User: What is the target, and where does the binder sit?

Expert: The target is an Apilactobacillus acylphosphatase. The site spans loops and neighbouring helix and strand residues, mixing hydrophobic patches with several positive charges.

User: The target sequence is: MSNKSINVIVKGIVQGVGYRVTVKRIANELNIVGTVQNLKNGNVKIVAAGNSNKIEKFITLIKNNPTPFSKVDDISIESNYQNNNKYSDFKIII

The starting antibody Fv is: VH: QITLKESGPTLVKPTQTLTLTCTFSGFSLSTSNIIVSWIRQPPGKALEWLASIFSYDTKAYNPSLKSRLTVTKDTSKNQVVLTMTNMDPVDTATYYCARTGGDALAYWGQGTLVTVSS VL: DIQMTQSPSSLSTSVGDRVTITCRASQDIEVILAWYQQKPGKAPKLLIYDTILLHSGVASRFSGSGSGTDFTFTISSLQPEDVATYFCQQNLKPLRTFGQGTKLEIK

Structure prediction before any mutation:
Amino acid sequence: MSNKSINVIVKGIVQGVGYRVTVKRIANELNIVGTVQNLKNGNVKIVAAGNSNKIEKFITLIKNNPTPFSKVDDISIESNYQNNNKYSDFKIII
Amino acid sequence: QITLKESGPTLVKPTQTLTLTCTFSGFSLSTSNIIVSWIRQPPGKALEWLASIFSYDTKAYNPSLKSRLTVTKDTSKNQVVLTMTNMDPVDTATYYCARTGGDALAYWGQGTLVTVSS
Amino acid sequence: DIQMTQSPSSLSTSVGDRVTITCRASQDIEVILAWYQQKPGKAPKLLIYDTILLHSGVASRFSGSGSGTDFTFTISSLQPEDVATYFCQQNLKPLRTFGQGTKLEIK
């Protein structure tokens, strides 16, 4: 089992619909650390680090409309090796 | 320039159905990060969210009023329509339509006062 | 449902004074709170979102702080044009709820 760190950009109806707090809940359930924030262009940025199998489950959950009114139209994922050991929890940031 | 404007009757009798139209310009409801909402404000009282319509025709309603509310859209006319059944004098309020900018309601119509009276 | 409670309900103070209005949420809303200004006969105007971020064109004398359940709105130096009612609003859940408002007057 290896650790993985990713940067994610989520596009769609993802602001004003409880998406950030739901992403935080999912991250905590999967022992994933990092951040989630709203971007001015209407997208959501996520930084996530954790066990590789848990990161894959996290990606599946956050793209499959995790709130009643969210709709994920597109998701962009990049590996981010510079974020290893940078985070101790998962936070909503501004 | 983003604008919204409410139109409809200003006087409604108890038990009648209210229909309000929000006409907007400067954006389209086909844009995926746009939410249009209906909010009301009784005179001298707090704002109350009624309903929202999202792209792809997803809708959310205030649970306490859900049985009385319908929101629809006509994208070709740049309109969102609110229907509220069984009006009562306690429903007297200024009715606003508003659009999100991010999470918050950044763009508002001027509002329309609807009085419910015999 | 998330209830939003503001304090005080009204406030009278002088031009140049610092104004503080508080808002409490009935449950943790993280930082997902907005502040609006409403003048008589007008629609609300967005001032602050995500607790601290100024909406475009909003004067820098307006600021916000807080997290979780306790939030504060501040006007650093009251101006005559700031006479209005101010509302907080949670944006955590699609069922948006507003504080009951704080009426600000100059004396």
């Amino acid at each position: 089992m290896s650790n993985k760190s990713i940067n994610v950009i989520v596009k769609g109806i993802v602001q004003g619909v409880g998406y950030r707090v739901t992403v935080k809940r999912i991250a905590n359930e999967l022992n994933i650390v990092g951040t989630v924030q709203n971007l001015k262009n209407g997208n959501v940025k996520i930084v996530a680090a954790g066990n590789s199998n848990k990161i894959e489950k996290f990606i599946t959950l956050i793209k499959n409309n995790p709130t009643p009114f969210s709709k994920v139209d597109d998701i962009s994922i990049e590996s981010n090796y510079q974020n290893n050991n940078k985070y101790s929890d998962f936070k909503i940031i501004i | 320039q983003i604008t919204l404007k409410e139109s409809g009757p200003t006087l409604v009798k108890p038990t009648q159905t209210l229909t309000l139209t929000c006409t907007f310009s400067g954006f389209s409801l086909s844009t995926s990060n746009i939410i249009v909402s209906w909010i009301r404000q009784p005179p001298g009282k707090a704002l109350e969210w009624l309903a929202s319509i999202f792209s792809y025709d997803t809708k959310a309603y205030n649970p306490s009023l859900k049985s009385r509310l319908t929101v629809t859209k006509d994208t070709s006319k740049n309109q969102v329509v609110l229907t509220m059944t069984n009006m009562d004098p306690v429903d007297t309020a200024t009715y606003y339509c508003a659009r999100t900018g991010g999470d918050a309601l950044a763009y508002w119509g001027q509002g329309t006062l609807v009085t419910v009276s015999s | 449902d998330i209830q939003m409670t503001q304090s005080p309900s009204s406030l009278s103070t002088s031009v140049g004074d610092r104004v503080t209005i508080t808002c409490r949420a009935s449950q943790d809303i993280e930082v997902i709170l907005a502040w609006y200004q409403q003048k008589p006969g007008k629609a609300p105007k967005l001032l602050i979102y995500d607790t601290i971020l100024l909406h475009s064109g909003v004067a820098s004398r307006f600021s916000g702080s807080g997290s979780g359940t306790d939030f504060t709105f501040t006007i650093s130096s009251l101006q005559p044009e700031d006479v209005a009612t101010y509302f907080c609003q949670q944006n955590l859940k699609p069922l948006r709820t507003f504080g009951q408002g704080t009426k600000l007057e100059i004396k």

How should I read the results?

Expert: Every structure and change in binding here is computed rather than measured. HC and LC mark the binder's heavy and light chains, numbered sequentially rather than by an antibody scheme. Each variant is built on and compared with the reference, the best design so far.

User: How would HC S55→F change engagement with the target?

Expert: It weakens predicted engagement. In CDR-H2, serine only grazes target I13, whereas phenylalanine packs against it, as HC N33 now does. However, HC F54 loses target I13 and LC P94 loses target V17, suggesting that the new ring displaces useful packing.

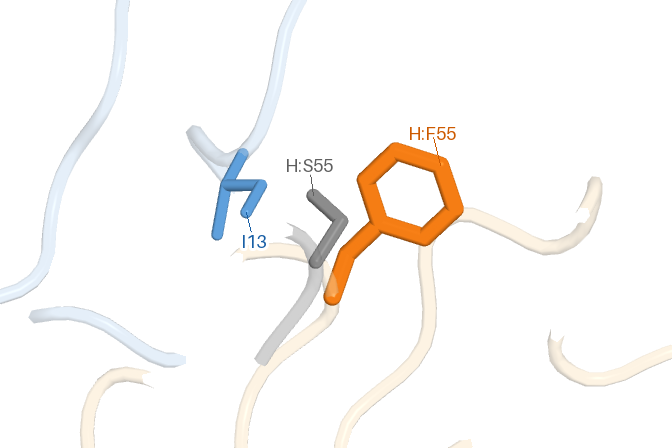
HC S55→F beside target I13, with the old side chain gray, the new one orange and target residues blue. Throughout, dashed lines are the polar contacts of just the one model drawn; the text follows the consensus of the predictions, so the two can differ.

User: Were the binder to carry HC A60→S, how would it fare?

Expert: Likely worse than the reference. Both CDR-H2 side chains rest against target F69. HC Y56 gains contact with target D73, but LC R96 loses its hydrogen bond to the target G16 backbone. A hydroxyl may suit this aromatic neighbour less than alanine's methyl does.

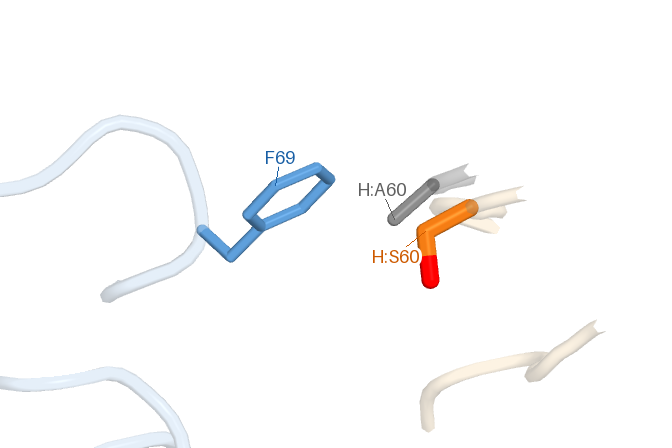
HC A60→S beside target F69.

User: Can HC N33→H + HC G102→L + LC L53→W out-bind the reference?

Expert: No, it is predicted to fall short. Beforehand, HC N33 brushes target G12, N41 and G42, HC G102 brushes target Q15, and LC L53 packs against target I94. The variant cannot be placed reliably, so contacts offer no explanation, though three larger side chains could cause crowding.

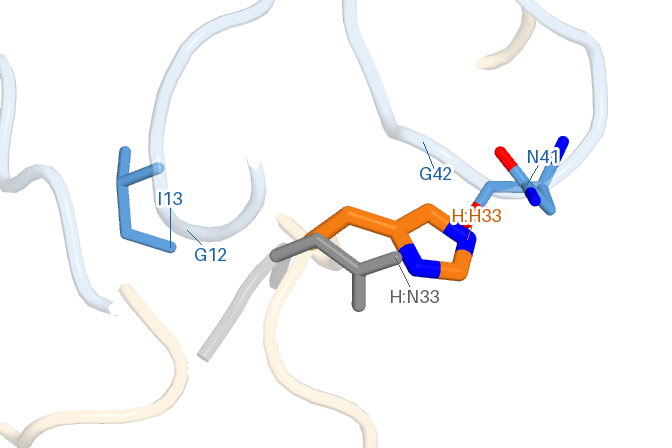
HC N33→H with target G12, I13, N41 and G42.

User: What would HC Y56→H + LC D50→I + LC P94→N do to engagement?

Expert: It greatly weakens modelled engagement. In the reference, HC Y56 meets target K71, LC D50 pairs with target R20 and touches I94, and LC P94 lies against target V17 and F69. No dependable pose emerges. Removing a salt bridge and nonpolar packing could both hurt, but no single edit can be blamed.

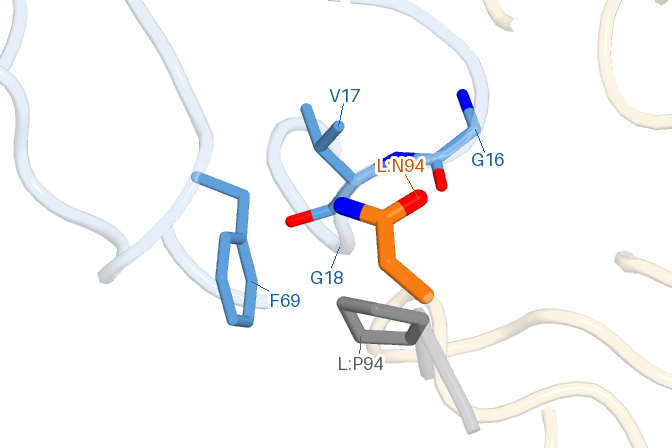
LC P94→N, with the variant overlaid on the reference pose, near target G16, V17, G18 and F69.

User: How would a binder with HC T58→K + LC R96→L compare?

Expert: Likely better, and it becomes the reference. In CDR-H2, lysine keeps threonine's contact with target F69 and reaches the target P68 backbone with a hydrogen bond. HC Y56 also gains one to the target F69 backbone. In CDR-L3, leucine gives up arginine's bond to target G16 and makes no lasting contact. Either edit could supply the benefit.

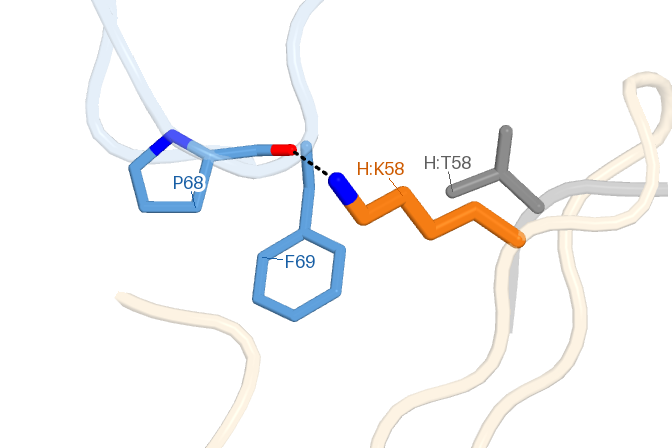
HC T58→K beside target P68 and F69.

User: Can the LC E30→D variant out-bind this reference?

Expert: Yes, it is predicted to, and the edit carries forward. The shorter CDR-L1 acid retains the salt bridge to target K24 and contact with I92, but no longer packs along K24. HC D103 also loses its hydrogen bond to target N38. The contacts do not explain the gain, though a less flexible acid may be cheaper to hold in place.

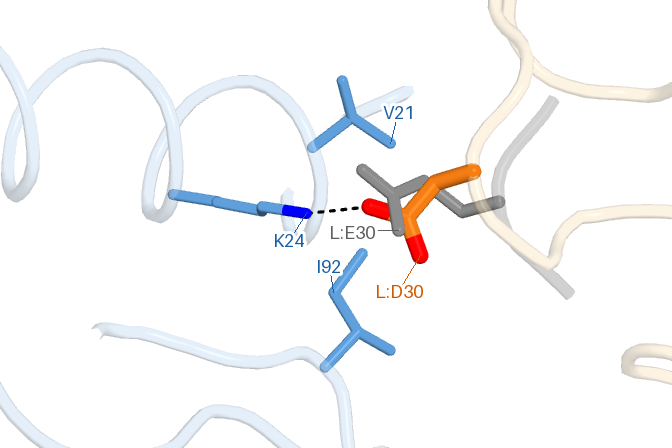
LC E30→D with target V21, K24 and I92.

User: How would LC V31→I affect engagement?

Expert: It leaves predicted engagement about the same, so valine stays. Valine in CDR-L1 touches target I92, and the longer isoleucine also reaches I94. That extra hydrophobic contact brings no evident advantage.

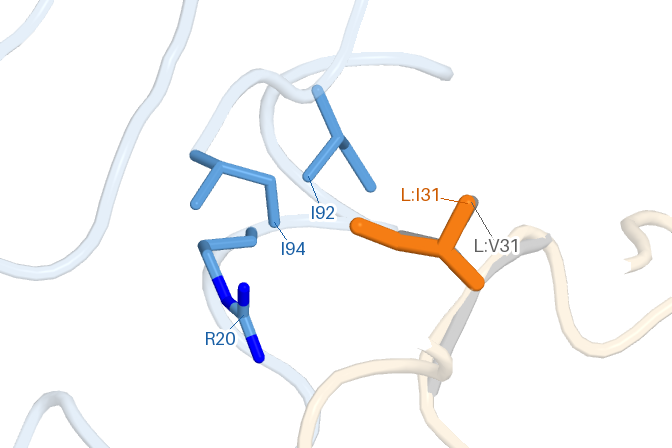
LC V31→I with target R20, I92 and I94.

User: Were the binder to carry LC L92→V, how would it do?

Expert: Likely better than the reference, which it replaces. Both CDR-L3 residues pack against target V21, and neighbouring LC N91 now meets target G16. The compact, beta-branched valine may let the loop settle closer while preserving hydrophobic contact.

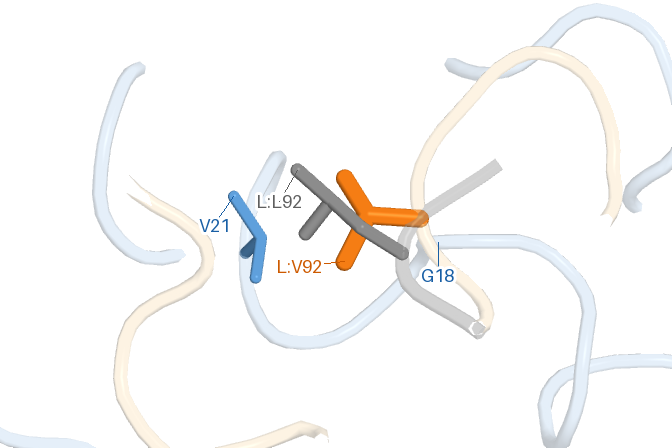
LC L92→V beside target G18 and V21.

User: Can HC N33→G + HC Y56→D + LC L95→P beat the reference?

Expert: Yes, it is expected to bind better, and all three edits are kept. HC G33 still skims target G12 and I13 but leaves N41 and G42. HC D56 retains tyrosine's packing against target I13 and K71 while losing the bond to the F69 backbone. LC P95 has no stable contact, where leucine grazes target G16, V17 and F69. HC S32 regains a hydrogen bond to target D73. An acid near target K71 plausibly helps, but the contributions cannot be separated.

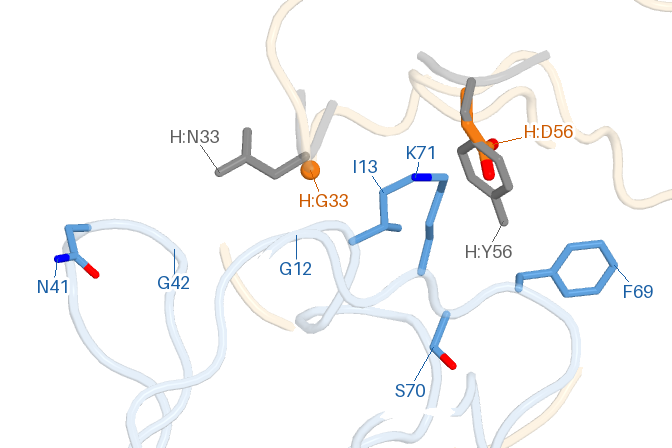
HC Y56→D + HC N33→G with target residues including G12, I13, F69 and K71.

User: How would HC D56→L change engagement?

Expert: It weakens computed engagement. Aspartate lies against target I13 and K71, whereas leucine holds neither. HC K58 recovers its bond to target P68, but LC I32 loses target V21 and LC N91 loses target G16. Since tyrosine also keeps the local contacts, this position may favor a polar group near the lysine.

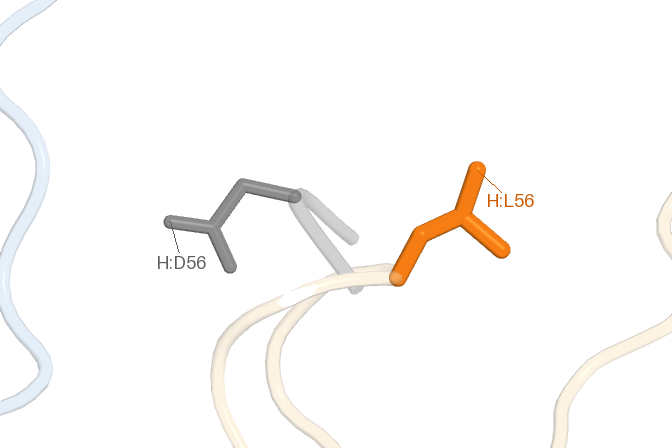
HC D56→L, with the old binder overlaid on the new pose and no target residue close enough to draw.

User: With HC F54→D + LC I32→Y, how would the binder fare?

Expert: Likely far worse than the reference. HC F54 normally covers target I13, V17 and F69, while LC I32 rests against target R20 and V21. The variant's placement is uncertain. Charge in a hydrophobic patch, a bulky ring against the helix, or both could be responsible.

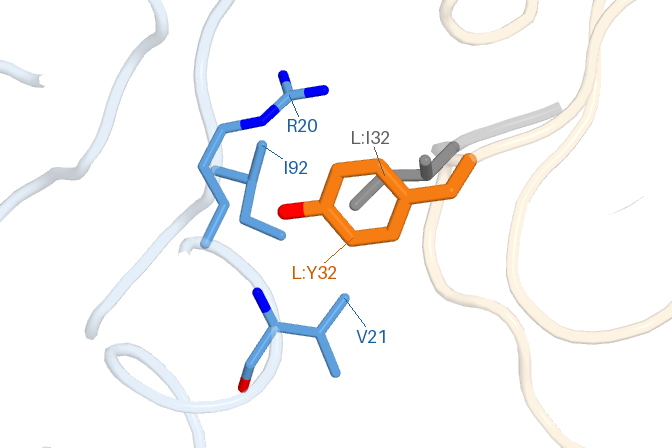
LC I32→Y, with the variant overlaid on the reference pose, near target R20, V21 and I92.

User: Can HC G102→N out-bind the reference?

Expert: No, its predicted binding falls short. Glycine in CDR-H3 lightly touches target Q15, G16 and N38, whereas asparagine only brushes K40. HC D103 and LC N91 both stop packing against target G16, so glycine may permit a close approach that a side chain disturbs.

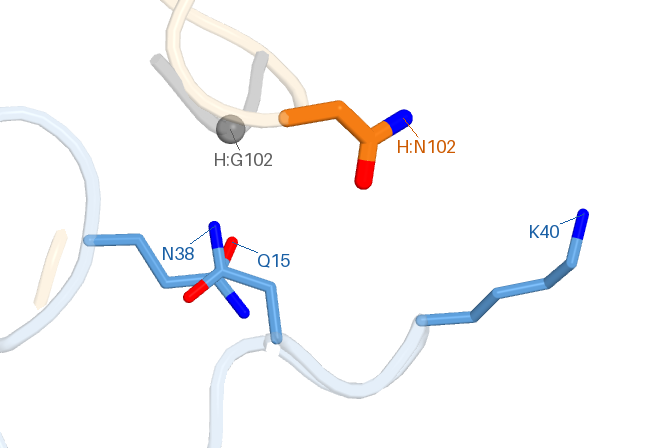
HC G102→N with target Q15, N38 and K40.

User: What does HC I34→A do to engagement?

Expert: Modelled engagement is essentially unchanged, and isoleucine stays. Neither CDR-H1 residue contacts the target consistently. LC N91 loses target G16 here too, suggesting that this contact alone is not decisive.

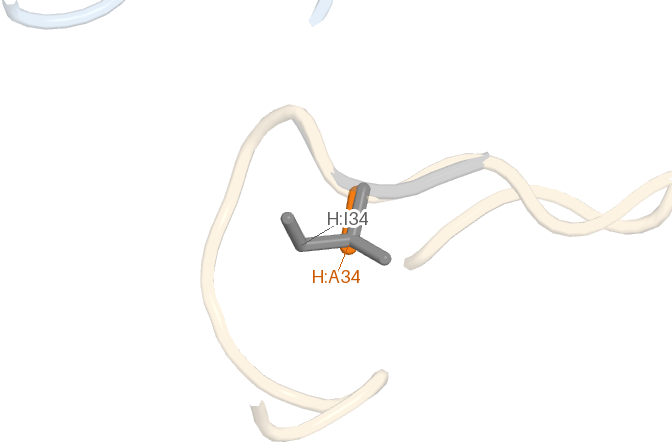
HC I34→A, with no target residue near enough to show.

User: Were the binder to carry LC D30→F, how would it compare?

Expert: Likely far worse than the reference. Phenylalanine keeps target I92 and adds packing against V21 and K24, but forfeits the K24 salt bridge. HC D103 and LC N91 lose packing against target G16, and LC D50 loses target I94. Hydrophobic bulk apparently cannot replace the charge pairing that either acid provides.

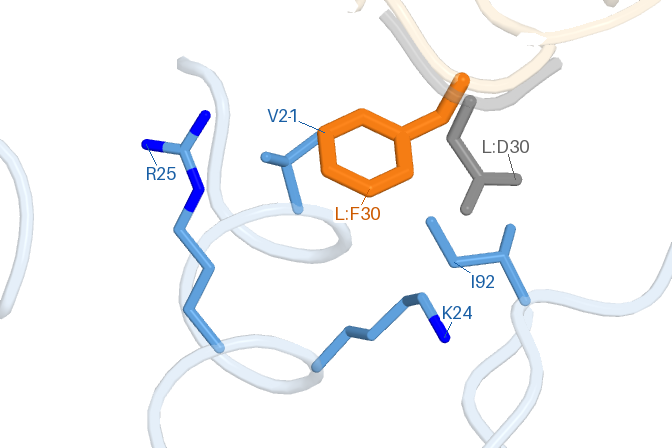
LC D30→F with target V21, K24, R25 and I92.

User: Can HC D103→N bind more tightly than the reference?

Expert: No, it is predicted to fall far short. The CDR-H3 aspartate forms a salt bridge with target R20, packs against G16 and hydrogen-bonds to its backbone. Asparagine merely grazes target Q15 and N38. HC I35 and LC N91 also lose target G16, and new hydrogen bonds from HC K58 to target S70 and LC V92 to target G18 do not compensate. As the two side chains are similar in size, the charged carboxylate is probably what matters.

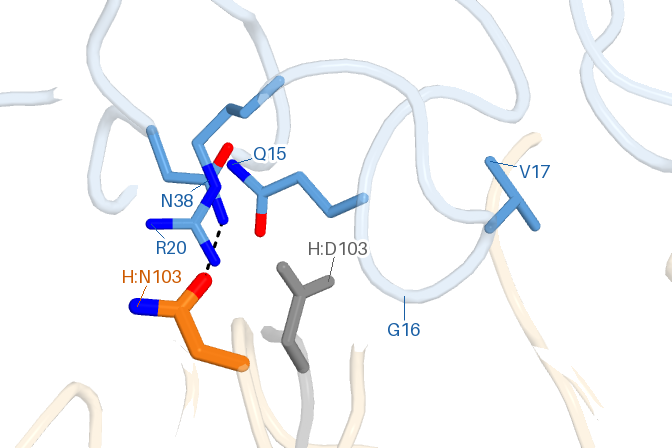
HC D103→N with target Q15, G16, V17, R20 and N38.

User: Which design is best overall?

Expert: The one carrying HC N33→G + HC Y56→D + HC T58→K + LC E30→D + LC L92→V + LC L95→P + LC R96→L. It is predicted to bind far better than the start, with a confidently modelled interface.

Its sequence is: VH: QITLKESGPTLVKPTQTLTLTCTFSGFSLSTSGIIVSWIRQPPGKALEWLASIFSDDKKAYNPSLKSRLTVTKDTSKNQVVLTMTNMDPVDTATYYCARTGGDALAYWGQGTLVTVSS VL: DIQMTQSPSSLSTSVGDRVTITCRASQDIDVILAWYQQKPGKAPKLLIYDTILLHSGVASRFSGSGSGTDFTFTISSLQPEDVATYFCQQNVKPPLTFGQGTKLEIK

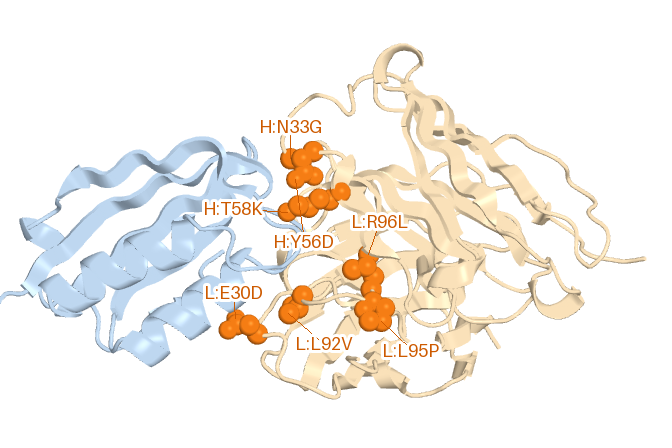
The final complex, with the target pale blue, the binder pale orange and side chains that differ from the start as orange spheres.

User: What does this target want from a binder?

Expert: The predictions favor acids facing its positive charges: HC D103 and LC D50 at target R20, LC D30 at target K24, and HC D56 near target K71. Single edits support HC D103 and LC D30 most strongly. They also favor fitted nonpolar contacts: aromatic HC F54 over target I13, V17 and F69, small HC A60 beside target F69, and aliphatic LC I32 and LC V92 against target V21, although HC F54 and LC I32 are only changed together. They disfavor neutralizing those acids, adding bulk at HC S55 or HC G102, and placing a hydroxyl at HC A60. Extra packing is not expected to help when it costs a salt bridge or displaces a well-seated neighbour.